The target was a bacterial CRM domain-containing protein.

Target sequence: MPLTPKQKQTLKAQAHALHPIVLIGNNGFTDNVKKEIETGLEAHELIKIRMQQTDRESRKETFKMICDTVHAEAIQLVGKVGILYRESARKNKVKK

Starting minibinder: MSYLDFRVEISDPEAVLRIFRKYAPIVEQDGELGEGRYVYASALPDYVTFYYNFEDGRMLAARIPREGNEEAIRRVMRELRELAAR

The predicted pose of the binder on its target:
């Protein structure tokens, strides 16, 4: 189910104080970076990543590919920083 | 094993970079060194990545595959903890 505009706005506000937890470096969106992002989403649901690429169009393409690959909602892309959200089965099962 | 189990407070980015370069086969630096506060680890079954976040959102990363490098990973953790304790 896609997020409503209100849900996205809430997530953007929550993400404002986050620090990036994954760097997409010179080697790009590698399998190891993918695994780091998946681990972060499973643990936190809402994460911030940083993309070293200087070209804006490349960053947009990379961010879309990342979100599609890990099945995450693209919450925001501002400059070199992307915010992703994915509901975590692990986190939801632990809730009492 | 969890990346949440390693987080140390360090305000000396040049010392962090020196430790990363000493032990890690891959060090990625997003621009010039800046002020930072924390090193933390993203620990996967076959890989550990240490991150030092600068206050402006840039990052310094050391990526270490586990196979053949468990000692290097332990030494990075030890030296960072010793640096943080000073």
């Amino acid at each position: 189910m896609p997020l409503t505009p209100k849900q996205k706005q809430t997530l953007k506000a929550q993400a404002h104080a986050l620090h990036p937890i994954v760097l997409i470096g010179n080697n790009g969106f590698t399998d190891n970076v993918k695994k780091e992002i998946e681990t972060g989403l499973e643990a936190h649901e809402l994460i911030k990543i940083r993309m070293q690429q200087t070209d804006r169009e490349s960053r947009k393409e990379t961010f879309k590919m990342i979100c599609d690959t890990v099945h995450a909602e693209a919450i925001q892309l501002v400059g070199k920083v992307g915010i992703l959200y994915r509901e975590s089965a692990r986190k939801n099962k632990v809730k009492k | 094993m969890s990346y949440l189990d390693f987080r140390v407070e360090i305000s000396d980015p040049e010392a962090v970079l020196r430790i990363f370069r000493k032990y890690a086969p891959i060090v990625e630096q997003d621009g010039e060194l800046g002020e930072g506060r924390y090193v933390y680890a993203s620990a996967l079954p076959d890989y550990v990545t240490f991150y030092y976040n600068f206050e402006d959102g840039r990052m310094l990363a050391a990526r270490i595959p586990r196979e053949g490098n468990e000692e290097a990973i332990r030494r990075v953790m030890r030296e960072l903890r010793e640096l943080a304790a000073r």

Every structure and effect described here was computed as a prediction, and none was measured.

## Mutant 1: S42I

Introducing S42I raised predicted binding. Serine, on the binder's third strand, had rested against the target's helical E36. Isoleucine kept that contact, probably covering the glutamate's nonpolar stem better, and binder M59 also reached target R50. This became the working design.

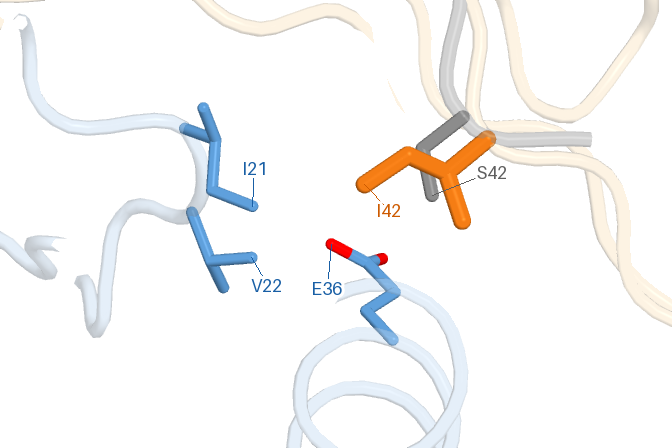
S42I near target I21, V22 and E36, with the old side chain gray, the new one orange and target residues blue. In every panel, a dashed line is a polar contact in that particular model; the description keeps to bonds found in a majority of the models.

## Mutant 2: I42R and T49K

With I42R and T49K, predicted affinity fell far below that of the working design. Both original residues had touched target E36, and T49, on the fourth strand, had hydrogen-bonded to it. Positive charges might seem to suit a glutamate, but no reliable complex emerged, perhaps because the long side chains crowded the site. Neither was kept.

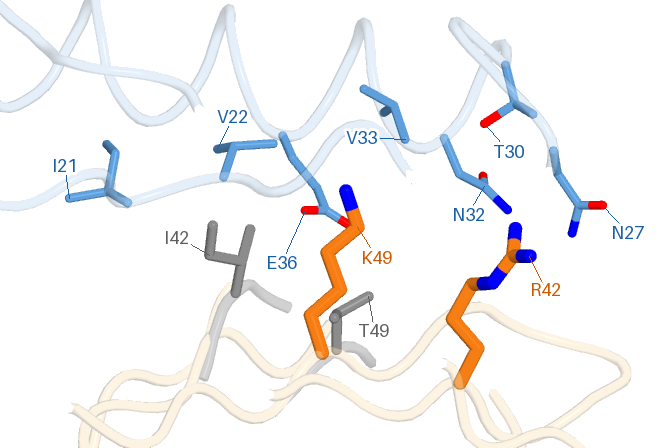
I42R and T49K, overlaid on the earlier pose, near target I21, V22 and E36.

## Mutant 3: E28D and Y40F

Taken together, E28D and Y40F appeared to favor binding in the prediction. On the second strand, the shorter D28 still lay against target G25 and hydrogen-bonded to the backbone of target N26. On the third, F40 traded tyrosine's hydrogen bond to the target I21 backbone for nonpolar contact with that residue. Binder M59 lost target R50. Neither replacement could take sole credit, and both were carried forward.

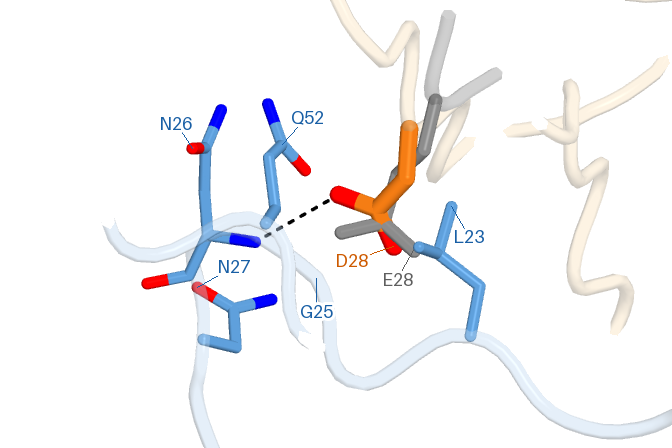
E28D beside target G25 and N26.

## Mutant 4: M1N

For M1N, the computed affinity was an improvement. Methionine, at the binder's N-terminus, had only grazed the target's helical T39, whereas asparagine settled against it. Binder Y3 also gained contact with target G40, and binder D30 with target L23. A smaller, polar residue may have let the terminus sit closer. N1 joined the working design.

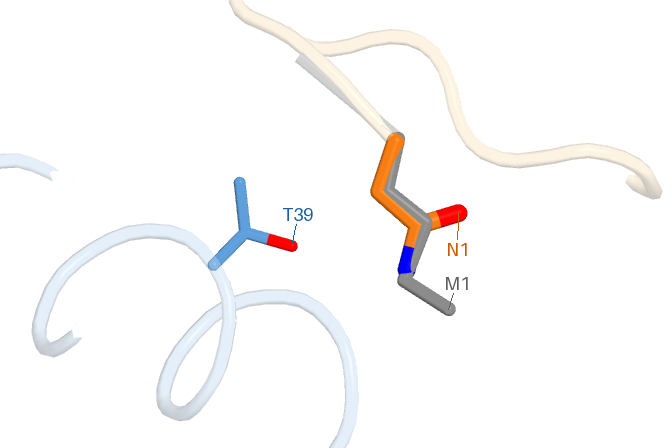
M1N beside target T39.

## Mutant 5: I42T

The I42T mutant had much lower predicted affinity. Isoleucine by now touched both E36 and T39 on the target helix; threonine scarcely reached E36, and binder N1 lost T39 too. Like serine, threonine probably offered too little nonpolar surface here, so I42 stayed.

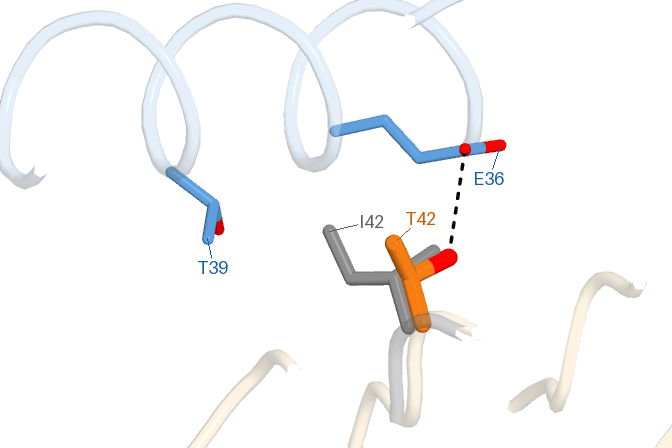
I42T beside target E36 and T39.

## Mutant 6: Y38M

Predicted binding was impaired by Y38M. The third-strand tyrosine had only brushed target H19, and methionine made no lasting contact. So small a change hardly explained the decline, although the ring may have supported the binder's own sheet. Y38 was retained.

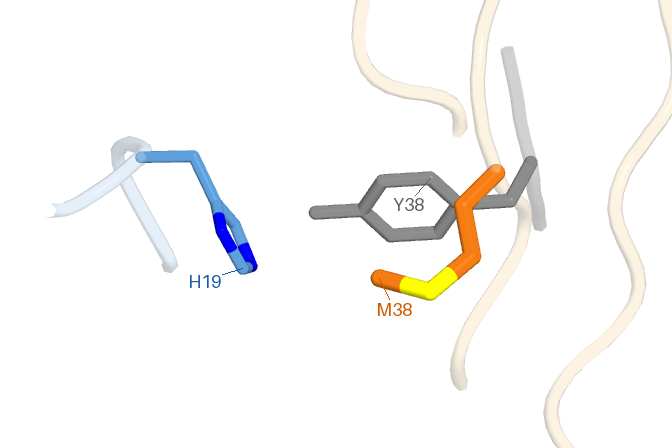
Y38M near target H19.

## Mutant 7: D28E

Introducing D28E sharply lowered predicted binding. The restored glutamate lost aspartate's hold on target G25 and N26, the pose shifted, and binder T49 no longer packed against target E36. Glutamate had made those loop contacts in the starting design, so the preference for the shorter acid probably depended on the other replacements. D28 stayed.

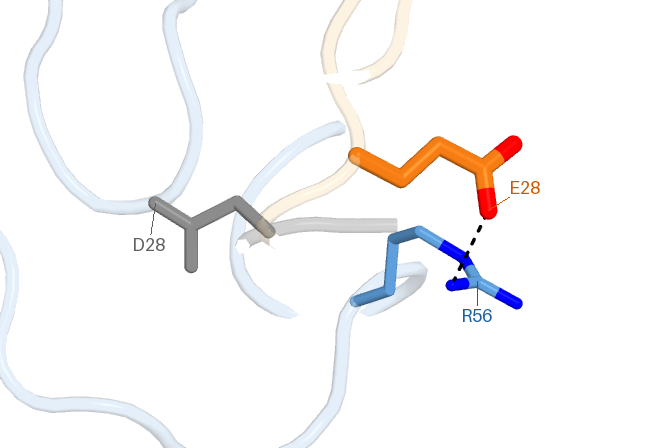
D28E, with the old binder overlaid on the new pose and target R56 drawn.

## Mutant 8: D30A

The D30A mutant's predicted affinity was far below the working design's. This second-strand aspartate had formed salt bridges with target R50 and K80 while touching L23 and Q52. With alanine, the binder found no dependable placement, suggesting that the charge pairing anchored it. D30 was kept.

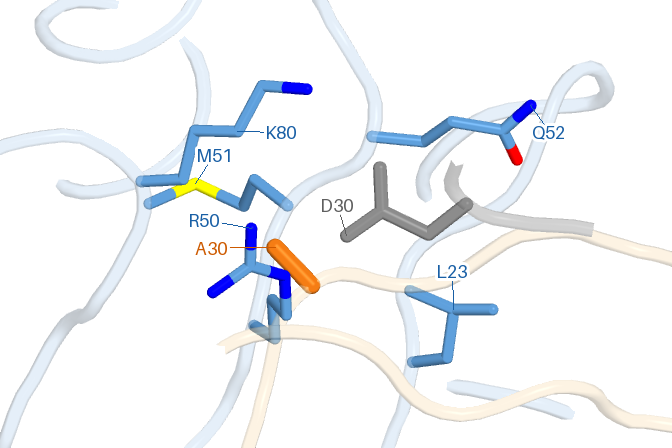
D30A, overlaid on the earlier pose, near target L23, R50, Q52 and K80.

## Mutant 9: R37Y and Y47W

As a pair, R37Y and Y47W appeared strongly to disfavor binding in the prediction. R37, on the third strand, had hydrogen-bonded to target H19, and Y47, on the fourth, had lain against the target's helical N32. The mutant's docking was uncertain. A lost hydrogen bond or an oversized ring could have been responsible, and both replacements were dropped.

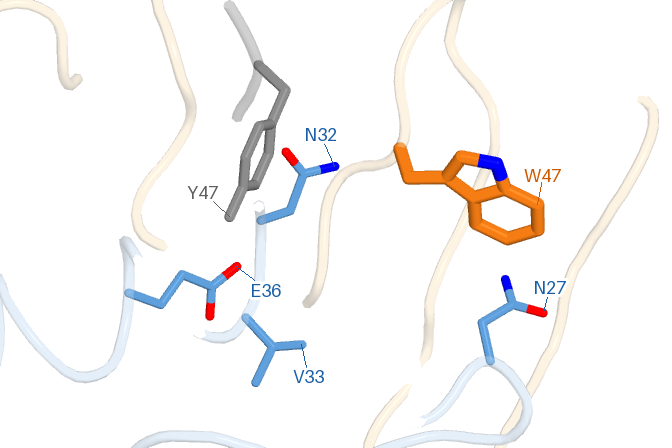
Y47W, overlaid on the earlier pose, near target N32, V33 and E36.

## Mutant 10: R37Y and I42W

For R37Y with I42W, the computed affinity declined. Y37 touched target H19 without arginine's hydrogen bond. W42 reached further than isoleucine, adding target I21 and G40 and a hydrogen bond to the I21 backbone. Binder S2 and M59 gained contacts, but N1, Y3 and T49 lost packing against the target helix, so tryptophan may have displaced its neighbors. Neither replacement was kept. Since Y37 allowed a defined complex here, Y47W became the likelier culprit in the previous mutant.

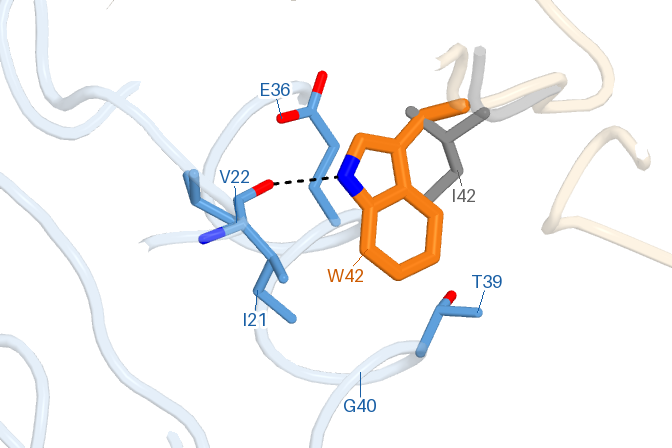
I42W among target I21, V22, E36, T39 and G40.

## Mutant 11: R58W

The R58W mutant had much weaker predicted affinity. Old and new side chains alike, on the fifth strand, only skimmed target R50. Binder M59 gained target R50 and A61 gained L23, while binder N1 lost target T39 and D30 lost L23. The bulky ring may have disturbed the seating indirectly, so R58 remained.

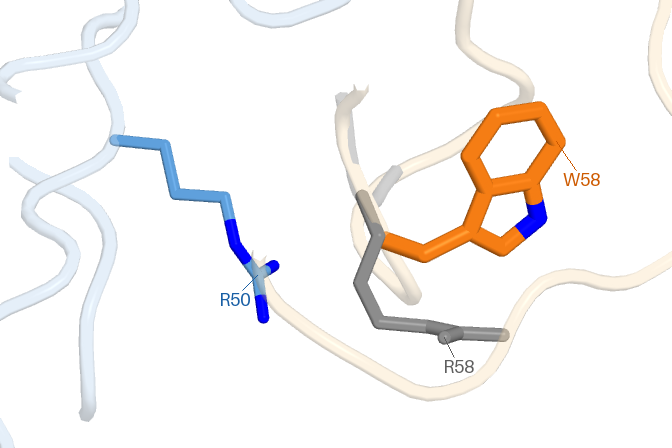
R58W beside target R50.

## Mutant 12: R63E

Predicted binding was severely impaired by R63E. The fifth-strand arginine had linked two parts of the target, hydrogen-bonding to the L23 backbone and forming a salt bridge with E36. Glutamate could supply neither interaction and would probably repel E36. No convincing complex formed, and R63 stayed.

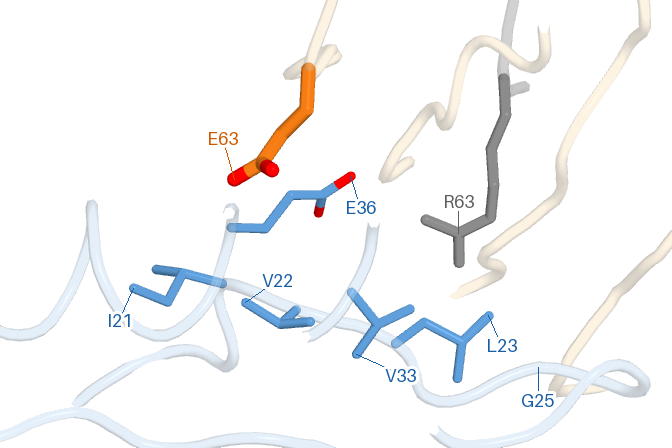
R63E, overlaid on the earlier pose, near target L23 and E36.

## Mutant 13: I26D

Introducing I26D left predicted binding about the same. Isoleucine and aspartate each made only glancing contact with target N27, so this second-strand position probably lay too far out for its chemistry to matter much. The working design kept I26.

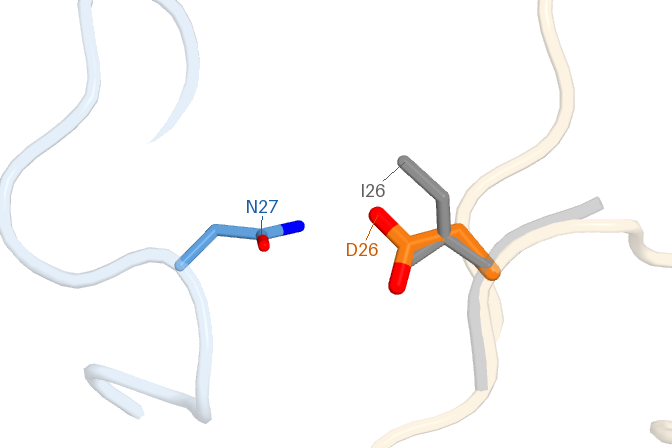
I26D near target N27.

## Mutant 14: N1Y and G57A

With N1Y and G57A, predicted affinity dropped far below that of the working design. Tyrosine loosened the terminal contact with target T39, recalling the original methionine. On the fifth strand, glycine had grazed target P20 and R50, while alanine pressed against P20. Either the large terminal residue or the added methyl could have spoiled the fit, and both were discarded.

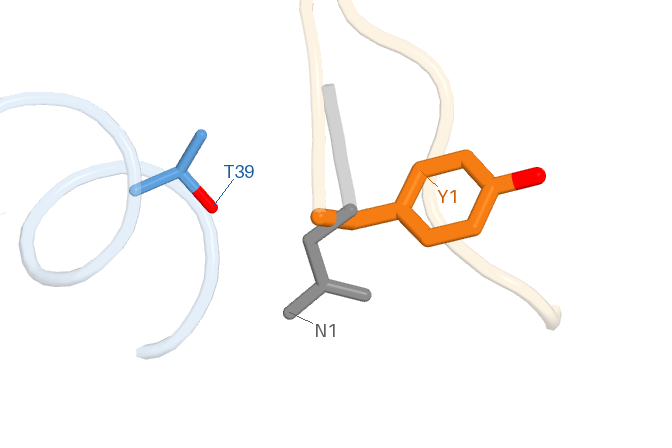
N1Y beside target T39.

## Mutant 15: Y47T

Taken on its own, Y47T appeared strongly to disfavor binding in the prediction. The tyrosine's contact with target N32 gave way to an unresolved binding mode. Threonine retained a hydroxyl but presumably lacked the ring's reach and flat surface. Y47 was kept.

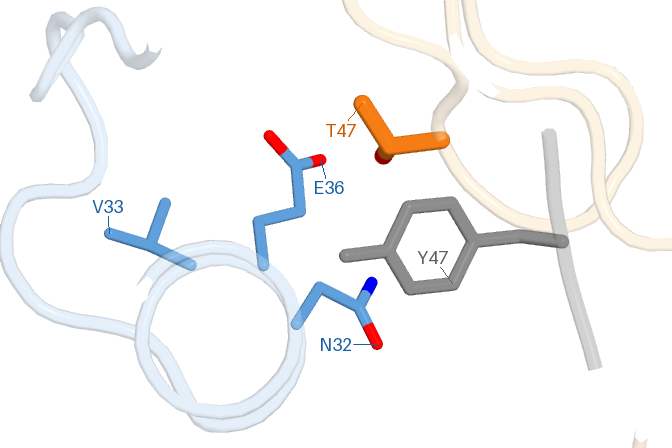
Y47T, overlaid on the earlier pose, near target N32, V33 and E36.

## Mutant 16: S2E and R58N

For S2E with R58N, the computed affinity declined steeply. Binder S2, in the terminal loop, had only brushed target T39, and R58 had done the same with target R50, yet the mutant could not be placed reliably. Those faint contacts did not explain the loss, though both replacements made the binder more negative. Neither was adopted.

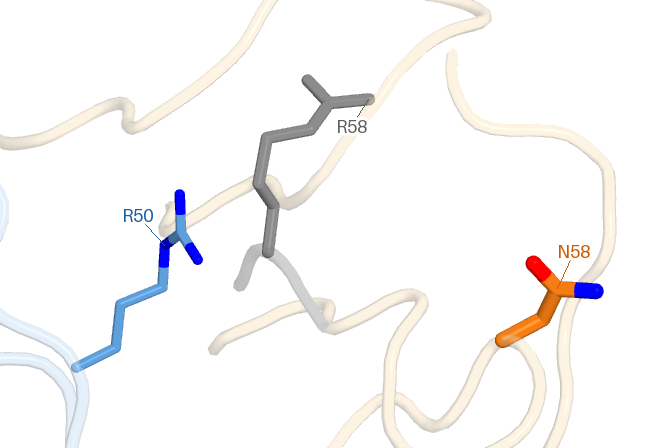
R58N, overlaid on the earlier pose, near target R50.

## Mutant 17: Y47K

The Y47K mutant had far lower predicted affinity. Where tyrosine had rested on target N32, lysine gave no credible complex, so length alone seemed insufficient. With the threonine result, and more tentatively the tryptophan one, this pointed to a need for a ring of about tyrosine's size. Y47 stayed.

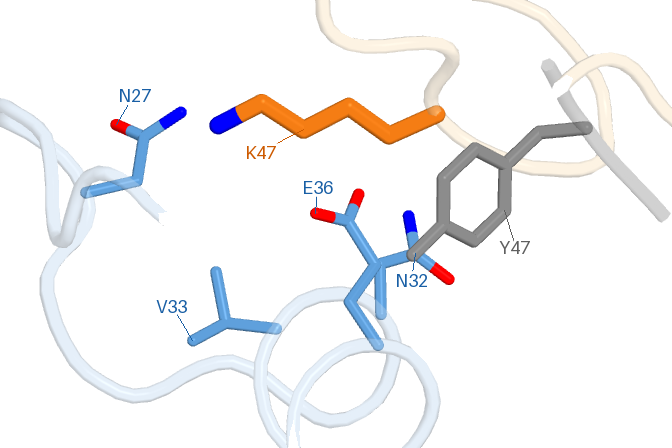
Y47K, overlaid on the earlier pose, near target N32, V33 and E36.

## Mutant 18: R63L

Predicted binding was greatly impaired by R63L. Leucine could not reproduce arginine's bonds to target E36 and the L23 backbone, and the pose became uncertain. Because leucine is neutral, repulsion was probably not the whole story with glutamate; arginine's own interactions seemed necessary. R63 was retained.

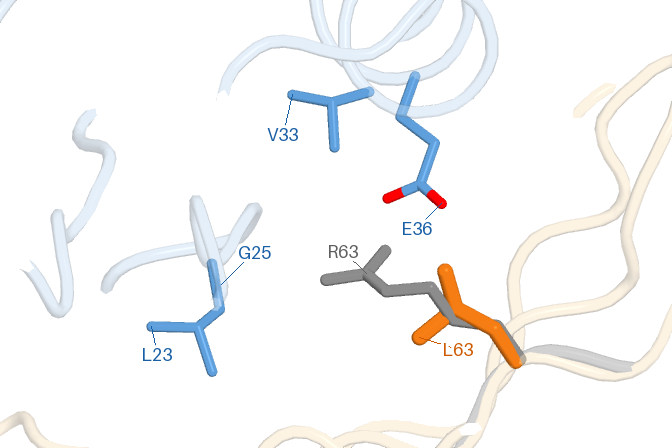
R63L, overlaid on the earlier pose, near target L23 and E36.

## Mutant 19: D30E and D46Q

Introducing D30E and D46Q greatly lowered predicted binding. D30 had paired with target R50 and K80, and D46, in a binder loop, with the target's helical K35. The first replacement moved a charge outward and the second removed one; either might explain why no settled complex emerged. Both aspartates stayed.

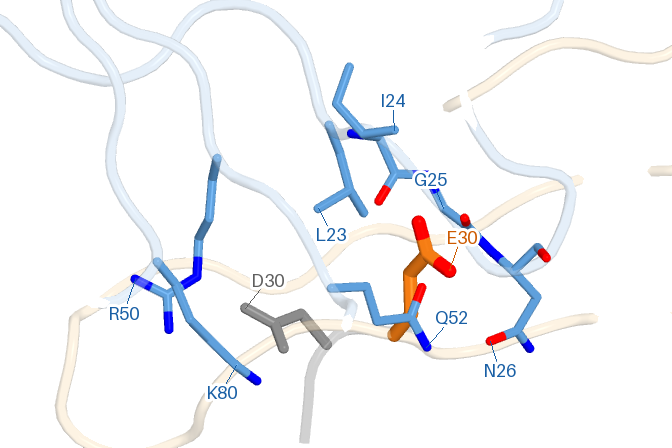
D30E, overlaid on the earlier pose, near target L23, R50, Q52 and K80.

## The final design and its target

The best design was mutant 4, carrying M1N, E28D, Y40F and S42I. Its interface was confidently modelled, and its predicted binding was far better than the starting design's.

Final sequence: NSYLDFRVEISDPEAVLRIFRKYAPIVDQDGELGEGRYVFAIALPDYVTFYYNFEDGRMLAARIPREGNEEAIRRVMRELRELAAR

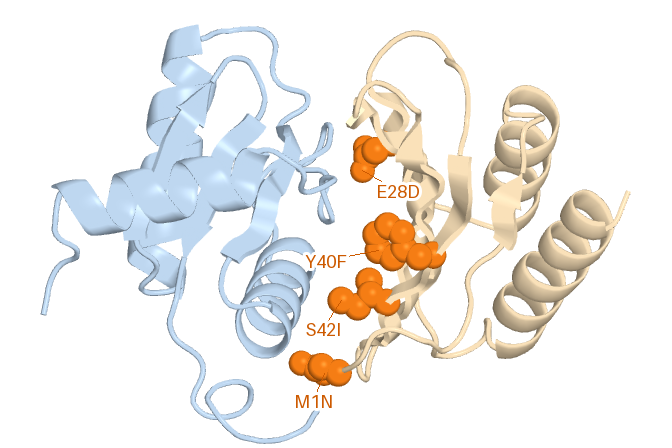
The final complex, with the target pale blue, the binder pale orange and side chains that differ from the start as orange spheres.

The predictions favored a binder sheet with well-placed charges: D30 against target R50 and K80, R63 bridging target E36 and the L23 backbone, and the short acid D28 at the target's G25–N26 loop. Along the target helix, they favored a medium-sized hydrophobic residue at binder position 42, tyrosine at 47 against N32, and asparagine at the terminus against T39.

Binder Y51, N53 and M59 lined the target's P20–L23 stretch, and L44 lay on its helix, but none was varied. Binder F40 on target I21, R37 on H19, T49 on E36 and D46 on K35 were tested only in pairs, leaving their individual worth uncertain.

The predictions disfavored removing the charges at binder positions 30 and 63, lengthening D28, putting small polar residues at 42, and giving up the tyrosine at 47. Large aromatic replacements brought no gain, even when they added contacts. Nor was light contact a safe guide to tolerance: position 26 accepted a change, but Y38 and R58 were better left alone.